Q: The target is the flagellar protein FliT from Pontibacillus, with this sequence: MSQVQKLHEVTSQLYELIQEEPKTEDREEIIEKVNDLLDKREVLLQDIQGPYSEEEKQLGKEIVHMDQYVQERTNALMKQVKMDIARTKKQKSSNQKYTNPYQNVSNYDGMFMDQKK

The starting design is an 83-residue minibinder: MVEEFEDEDYFIYIREFTTEDGKRYVYVIFQEGDEKDEETFEYEDLAPFLNELKKFIRMNPNIQRQAEKLREEFLDDEEEEEQ

This is the structural model for those sequences.
Amino acid sequence: MSQVQKLHEVTSQLYELIQEEPKTEDREEIIEKVNDLLDKREVLLQDIQGPYSEEEKQLGKEIVHMDQYVQERTNALMKQVKMDIARTKKQKSSNQKYTNPYQNVSNYDGMFMDQKK
Amino acid sequence: MVEEFEDEDYFIYIREFTTEDGKRYVYVIFQEGDEKDEETFEYEDLAPFLNELKKFIRMNPNIQRQAEKLREEFLDDEEEEEQ
Repeated sequence: MSQVQKLHEVTSQLYELIQEEPKTEDREEIIEKVNDLLDKREVLLQDIQGPYSEEEKQLGKEIVHMDQYVQERTNALMKQVKMDIARTKKQKSSNQKYTNPYQNVSNYDGMFMDQKK
Repeated sequence: MVEEFEDEDYFIYIREFTTEDGKRYVYVIFQEGDEKDEETFEYEDLAPFLNELKKFIRMNPNIQRQAEKLREEFLDDEEEEEQ
């Protein structure tokens, strides 16, 4: 199997993996499998080089189109995670007693994050 | 040229911290193109999603870099048409 055919196969596996919208519990496993396939594809991409036959050019176009869909679907999954997190926050805010945020904050130690400036 | 390169890019940043009361929090930034949402959550609220988010954070740069490499290799608009 040529390198372009191997690349097409792994990209097809990515494409199939993200076709269906997963349940929240399955989403982490799906992302892990995507990372595994991306690791395999990384190795294949290190060996990829032209010139390509006409058949390889056709496969390459298919690879790019499938990969574009993979990108769109993974972005959609991240938006779902963001929305699920926001939904959890809304439920908590509705039930949460308000408290003065400045009373219990004593500066964040060991955090690089500080936004005041 | 590649304008959607940063408009479609999804950036997630996570930092956990603990206050002197022993309470754990997670600071999160979600960035989609030019829009940035940042928020601090109590650890328990984000814990169910935390491992998932870390896997996305690892995945995103790899998938974006490989996508660009695939386009350069196989679907570059001017790659082999002239010369």

Where do they meet?

A: The binder's long helix lies along the target's helices, covering hydrophobic target residues from Leu7 and Leu45 to Ile31, Met78 and Ile85. Its strands bring acidic side chains to target Lys79, Lys82 and Lys89. All structures and outcomes here are computed, and only experiments could confirm them. Each mutant carries binder edits and is compared with the parent sequence, the best design so far.

Q: Do glutamate 8 to tyrosine, tyrosine 13 to asparagine, phenylalanine 41 to leucine and glutamate 73 to phenylalanine weaken or strengthen the grip?

A: Neither, the predicted grip is essentially unchanged. On the helix, Phe73 trades a hydrogen bond to target Tyr52 for packing against target Leu45. Tyr8 gains packing, Asn13 loses it, and Leu41 keeps the old contacts. Gains and losses may cancel.

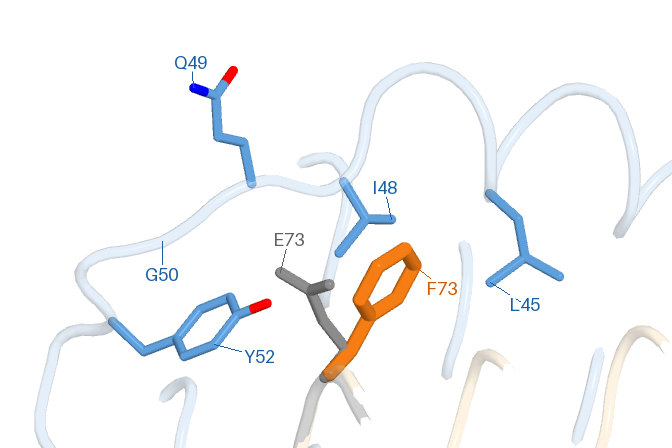
Glutamate 73 to phenylalanine near target Leu45, Ile48 and Tyr52, with the old side chain gray, the new one orange and target residues blue. These views use one predicted model apiece and draw its polar contacts as dashes; the description keeps to bonds found in a majority of the models.

Q: Is binding enhanced by glutamate 8 to arginine, phenylalanine 30 to leucine, glutamate 39 to valine and leucine 70 to lysine?

A: No, predicted binding is greatly diminished, with no reliable pose. The parent's Leu70 nestles among target Leu7, Leu45 and Ile63, where a charge is probably costly. Valine also cannot keep the salt bridge to target Lys89, so blame remains uncertain.

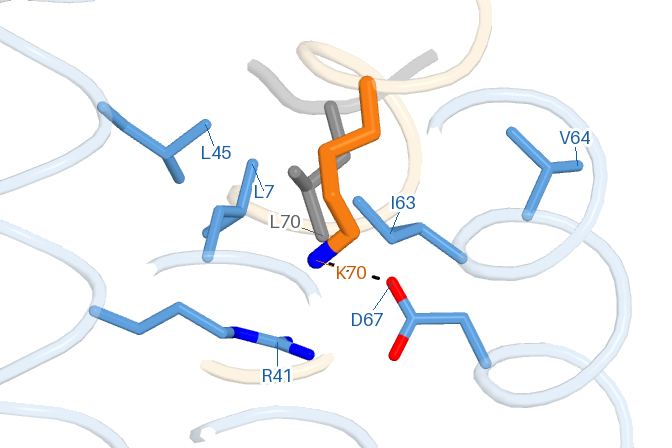
Leucine 70 to lysine, with target Leu7, Leu45, Ile63 and Asp67.

Q: Is methionine 59 to glutamate harmful or helpful?

A: Harmful, the predictions suggest. Met59, on the helix, packs against target Ile31, Val34 and Thr74. Glutamate leaves that patch for target Asn35, landing near target Asp39 as the pose shifts. Lost hydrophobic packing and repulsion between acids are likely causes.

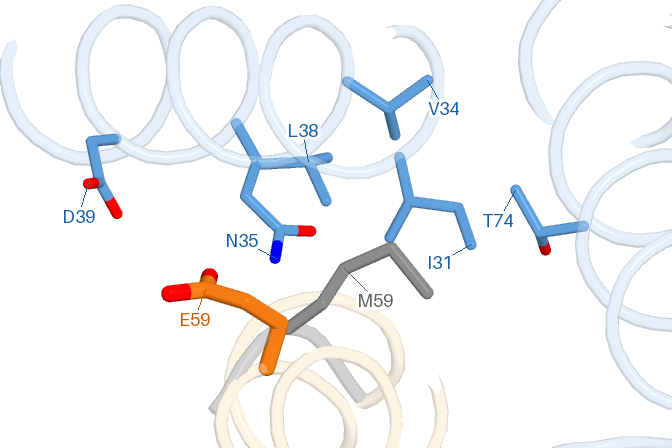
Methionine 59 to glutamate, with target Ile31, Val34, Asn35 and Asp39.

Q: Does lysine 69 to aspartate weaken or strengthen the grip?

A: Neither, the modelled grip is about the same. Lys69 rests on target Leu45, which the shorter aspartate only grazes. The pose shifts and binder Gln66 loses its hydrogen bond to target Glu42, apparently at little cost.

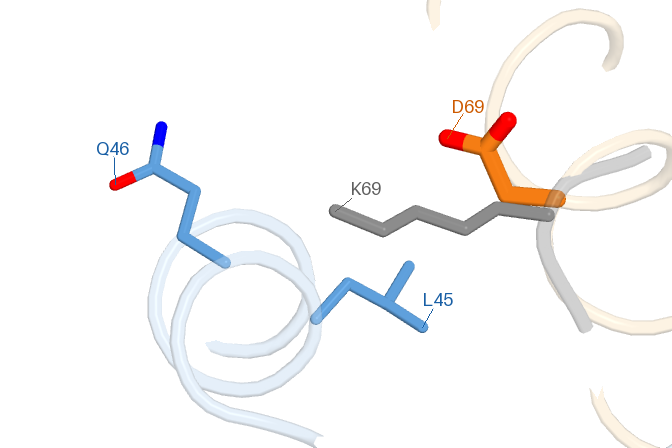
Lysine 69 to aspartate, with target Leu45 and Gln46.

Q: Is binding enhanced by phenylalanines 30 and 41 to tyrosine, methionine 59 to isoleucine and leucine 70 to phenylalanine?

A: No, it is predicted to diminish. Phe70 adds target Arg41 to its neighbors, but Ile59 loses target Ile31, and binder Phe56 loses target Val81. The tyrosines keep the old contacts. Bulk or branching may disturb the helix's fit, though no edit is isolated.

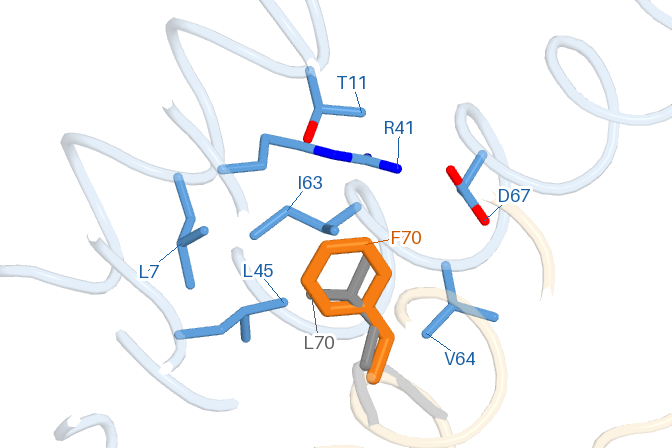
Leucine 70 to phenylalanine, with target Leu7, Arg41, Leu45 and Ile63.

Q: Is tyrosine 13 to phenylalanine harmful or helpful?

A: Neither, as modelled. Tyr13, on the first strand, packs against Met113 in the target's tail, while phenylalanine just brushes target Phe112 in a shifted pose. This peripheral contact seems dispensable.

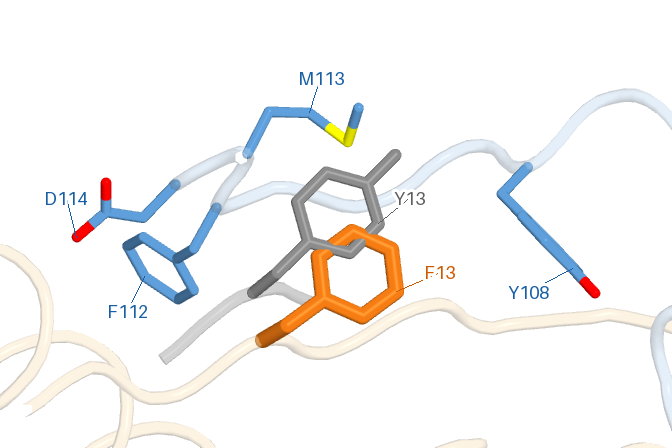
Tyrosine 13 to phenylalanine, with target Phe112 and Met113.

Q: Do isoleucine 12 to glutamate, arginine 15 to tyrosine, phenylalanine 56 to tyrosine and leucine 75 to proline weaken or strengthen the grip?

A: Neither, little change is predicted. Tyr56 keeps the ring against target Ile31, Leu77, Met78 and Val81, which may explain the tolerance. Glu12 still touches target Met78, Tyr15 gains target Phe112, and Pro75 lets go of target Val64.

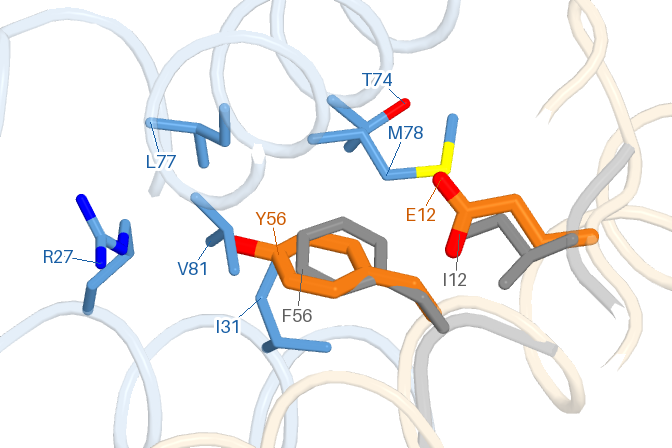
Phenylalanine 56 to tyrosine and isoleucine 12 to glutamate, with target Ile31, Leu77, Met78 and Val81.

Q: Is binding enhanced by arginine 15 to histidine, glutamate 16 to leucine, threonine 19 to alanine and phenylalanine 74 to lysine?

A: No, predicted binding falls sharply, and no convincing pose emerges. The edited strand positions hardly meet the target, whereas Phe74 fills a pocket of target Val4, Leu7, Tyr52 and Gly60. Replacing that ring with a charge is the likeliest cause, though unproven.

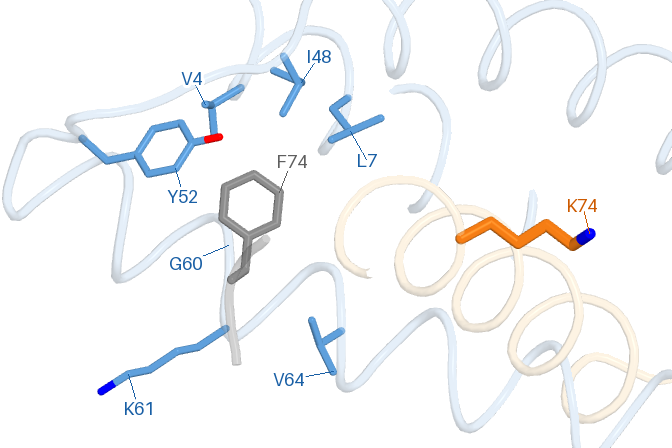
Phenylalanine 74 to lysine, overlaid on the parent's pose, with target Val4, Leu7, Tyr52 and Gly60.

Q: Are phenylalanine 41 to tryptophan, aspartate 45 to glutamate, lysine 55 to glutamate and arginine 65 to lysine harmful or helpful?

A: Neither, by prediction. Salt bridges to target Lys92, Glu28 and Glu42 disappear, and Glu55 sits near the like charge of target Glu32, though it adds a hydrogen bond to target Asn35. Trp41 keeps the old packing. Water may compete for those bridges, limiting their value.

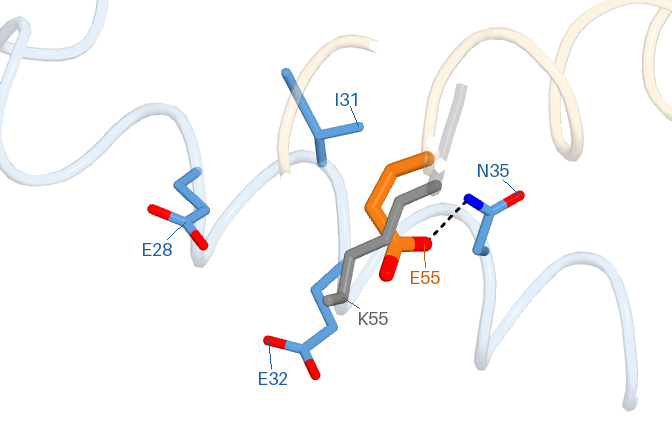
Lysine 55 to glutamate, with target Glu28, Glu32 and Asn35.

Q: Does aspartate 45 to tyrosine weaken or strengthen the grip?

A: It greatly weakens the predicted grip. Tyrosine, early in the helix, trades the salt bridge with target Lys92 for packing on target Thr88 and Lys92. The previous mutant tolerates losing that bridge, so bulk may matter more: the pose shifts, and binder Leu46 and Phe49 lose target Ile85 and Asp84, respectively.

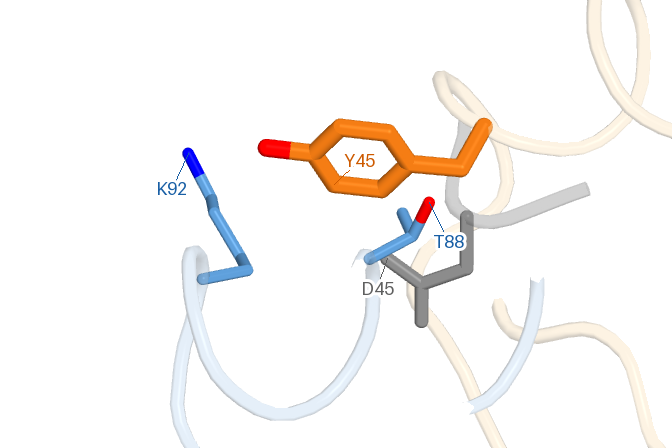
Aspartate 45 to tyrosine, with target Thr88 and Lys92.

Q: Is binding enhanced by arginine 15 to alanine?

A: No, it is essentially unaltered in the prediction, although the pose shifts. Both side chains merely skim the target's tail, so there seems little to lose.

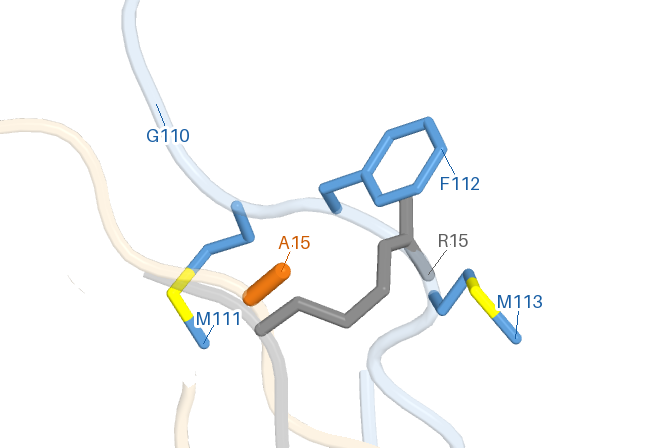
Arginine 15 to alanine, with target Met111, Phe112 and Met113.

Q: Are glutamate 8 to lysine, phenylalanine 30 to leucine, glutamate 42 to aspartate and isoleucine 63 to tryptophan harmful or helpful?

A: Harmful, as computed. Trp63 keeps isoleucine's contacts with target Leu38, Gln71 and Thr74, extends to target Val34 and Val70, and hydrogen-bonds to target Asp67. Yet the pose shifts and binder Glu52 and Ala67 lose packing. The other edits change few contacts, so tryptophan may be oversized.

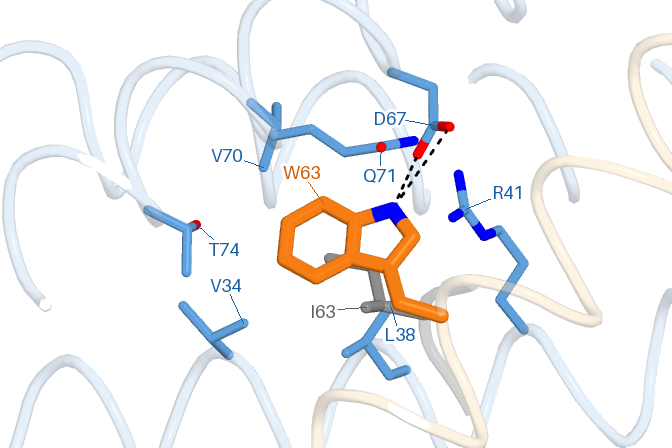
Isoleucine 63 to tryptophan, with target Leu38, Asp67, Gln71 and Thr74.

Q: Does alanine 67 to arginine weaken or strengthen the grip?

A: It strengthens the predicted grip, and this mutant becomes the parent sequence. Both side chains pack from the helix onto target Gln71, and binder Phe56 gains target Arg27. Arginine's length may suit this polar surface, but the contacts don't clearly explain the gain.

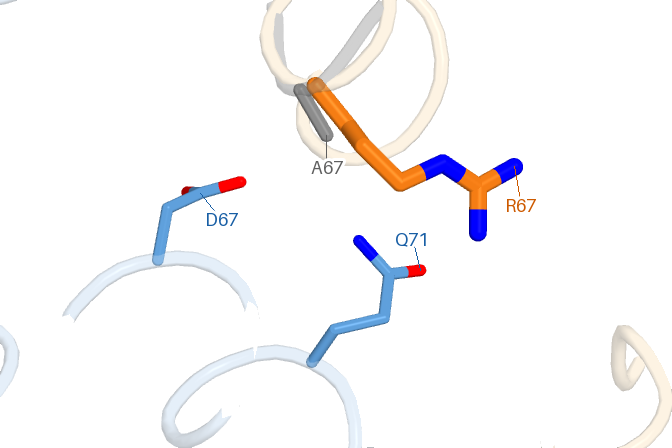
Alanine 67 to arginine, with target Asp67 and Gln71.

Q: Is binding enhanced by tyrosine 10 to arginine, lysine 36 to isoleucine, phenylalanine 56 to leucine and methionine 59 to alanine?

A: No, modelled binding is diminished. Arg10 abandons target Asn75, Met78 and Lys79, and Ala59 is too short for methionine's hydrophobic patch. Leu56 keeps most of its packing, and position 36 stays off the interface. The pose shifts, and several edits could contribute.

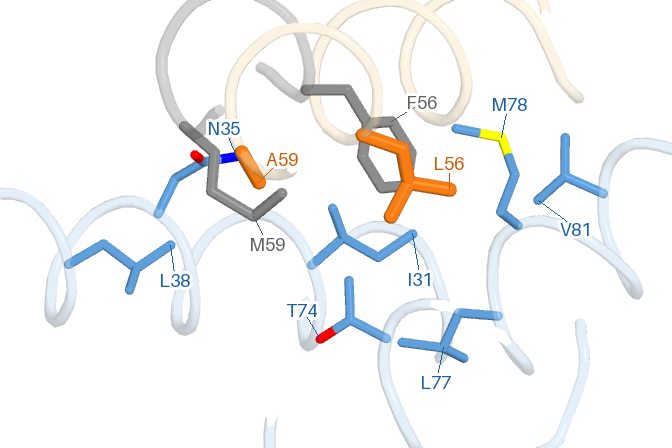
Phenylalanine 56 to leucine and methionine 59 to alanine, with target Ile31, Asn35, Met78 and Val81.

Q: Is phenylalanine 56 to leucine alone harmful or helpful?

A: Neither, the prediction suggests. Leucine loses target Arg27 and Leu77 but still covers target Ile31, Met78 and Val81, so a ring seems optional. That points toward the other edits in the previous mutant.

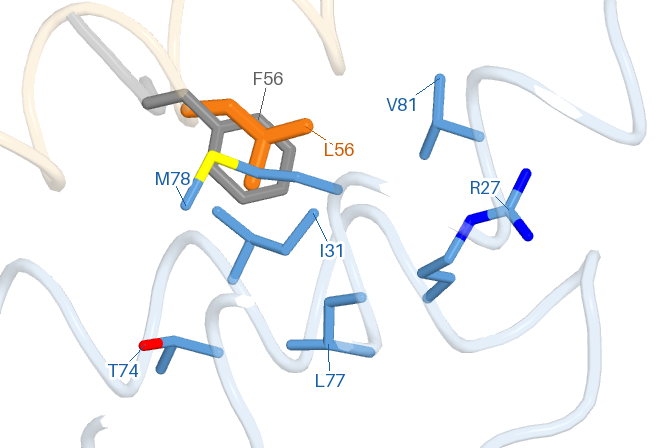
Phenylalanine 56 to leucine, with target Ile31, Leu77, Met78 and Val81.

Q: Does glutamate 52 to histidine weaken or strengthen the grip?

A: It weakens the computed grip. Histidine still packs from the helix against target Arg27, Glu28 and Val81, but the salt bridge to Arg27 is gone and the pose shifts. The negative charge probably matters here.

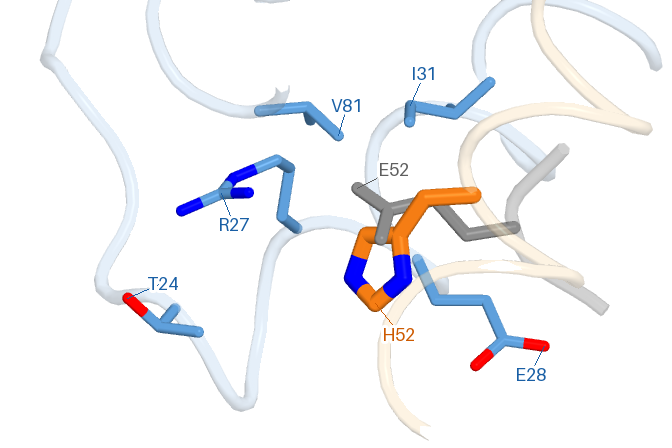
Glutamate 52 to histidine, with target Arg27, Glu28 and Val81.

Q: Is binding enhanced by glutamate 8 to aspartate, phenylalanine 30 to methionine, glutamate 52 to arginine and leucine 70 to histidine?

A: No, a large loss is predicted. Arg52 bridges to target Asp84 but faces the like charge of target Arg27. His70 hydrogen-bonds to target Asp67 yet brings polarity beside target Leu7 and Leu45. Either could hurt. The pose shifts, and salt bridges to target Lys79 and Lys82 break.

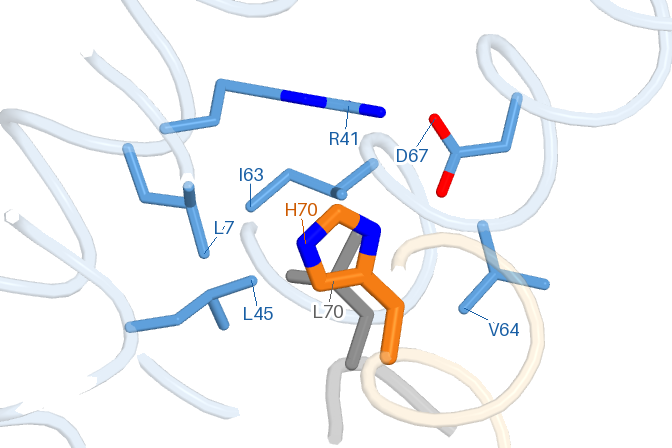
Leucine 70 to histidine, with target Leu7, Leu45, Ile63 and Asp67.

Q: Is glutamate 42 to aspartate harmful or helpful?

A: Neither, in the model. On the third strand, glutamate has no lasting target contact and aspartate only grazes target Lys92, so shortening it seems immaterial.

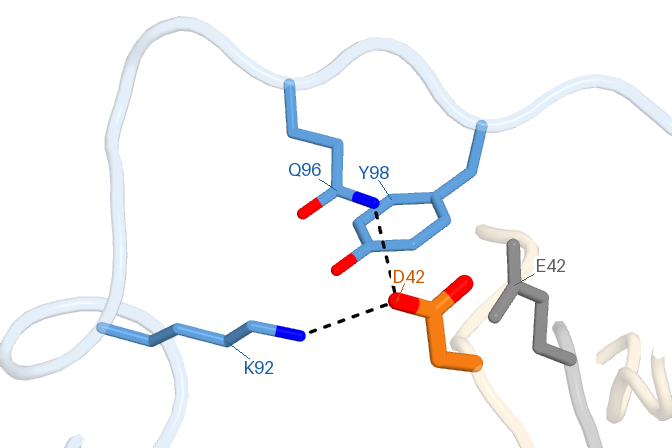
Glutamate 42 to aspartate, with target Lys92, Gln96 and Tyr98.

Q: Do valine 2 to arginine, arginine 15 to glutamate, threonine 18 to isoleucine and arginine 58 to tyrosine weaken or strengthen the grip?

A: They strengthen the predicted grip and are all carried forward. Only position 58 contacts the target: tyrosine replaces a salt bridge to target Asp39 with a hydrogen bond, and packs on target Asn35 and Asp39. Binder Phe5 also gains target Val64 and Gln68. Either change might help, but no edit is isolated.

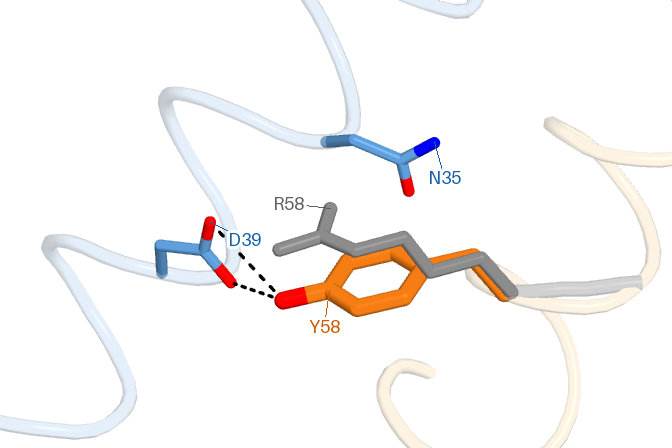
Arginine 58 to tyrosine, with target Asn35 and Asp39.

Q: Which design is best overall?

A: That mutant, with Arg2, Glu15, Ile18, Tyr58 and Arg67, is predicted to bind better than the start, with a confidently modelled interface: MREEFEDEDYFIYIEEFITEDGKRYVYVIFQEGDEKDEETFEYEDLAPFLNELKKFIYMNPNIQRQREKLREEFLDDEEEEEQ

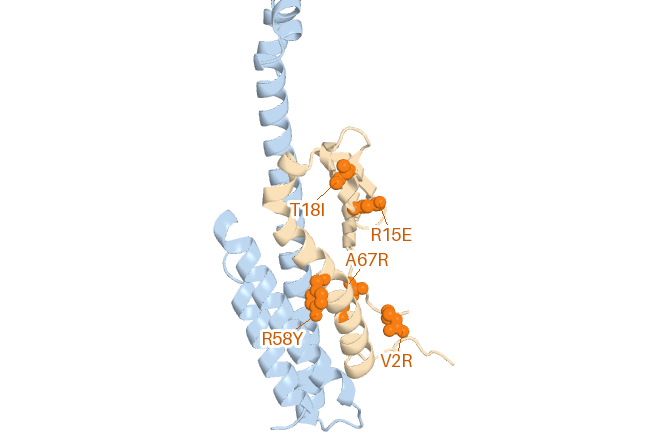
The final complex, with the target pale blue, the binder pale orange and side chains differing from the start as orange spheres.

Q: What does this target want from a binder?

A: The predictions favor a helix with well-fitted hydrophobic side chains: binder Phe49 and Leu53 over target Ile85, phenylalanine, tyrosine or leucine at 56, and Met59 by target Ile31 and Val34. Binder Ile63, Leu70 and Phe74 continue that face, though their evidence comes from combined edits. Around it, the predictions favor binder Glu52 opposite target Arg27, Arg67 against target Gln71, and possibly Tyr58 beside target Asp39. Acidic strand residues pair with target lysines, while binder positions 13, 15, 42 and 69 look tolerant.

The predictions disfavor an acid at binder position 59, tyrosine at 45 and losing the acid at 52. Less certainly, they argue against polar side chains at 70, a charge at 74, and extra bulk at 63 or 70, even when it adds contacts.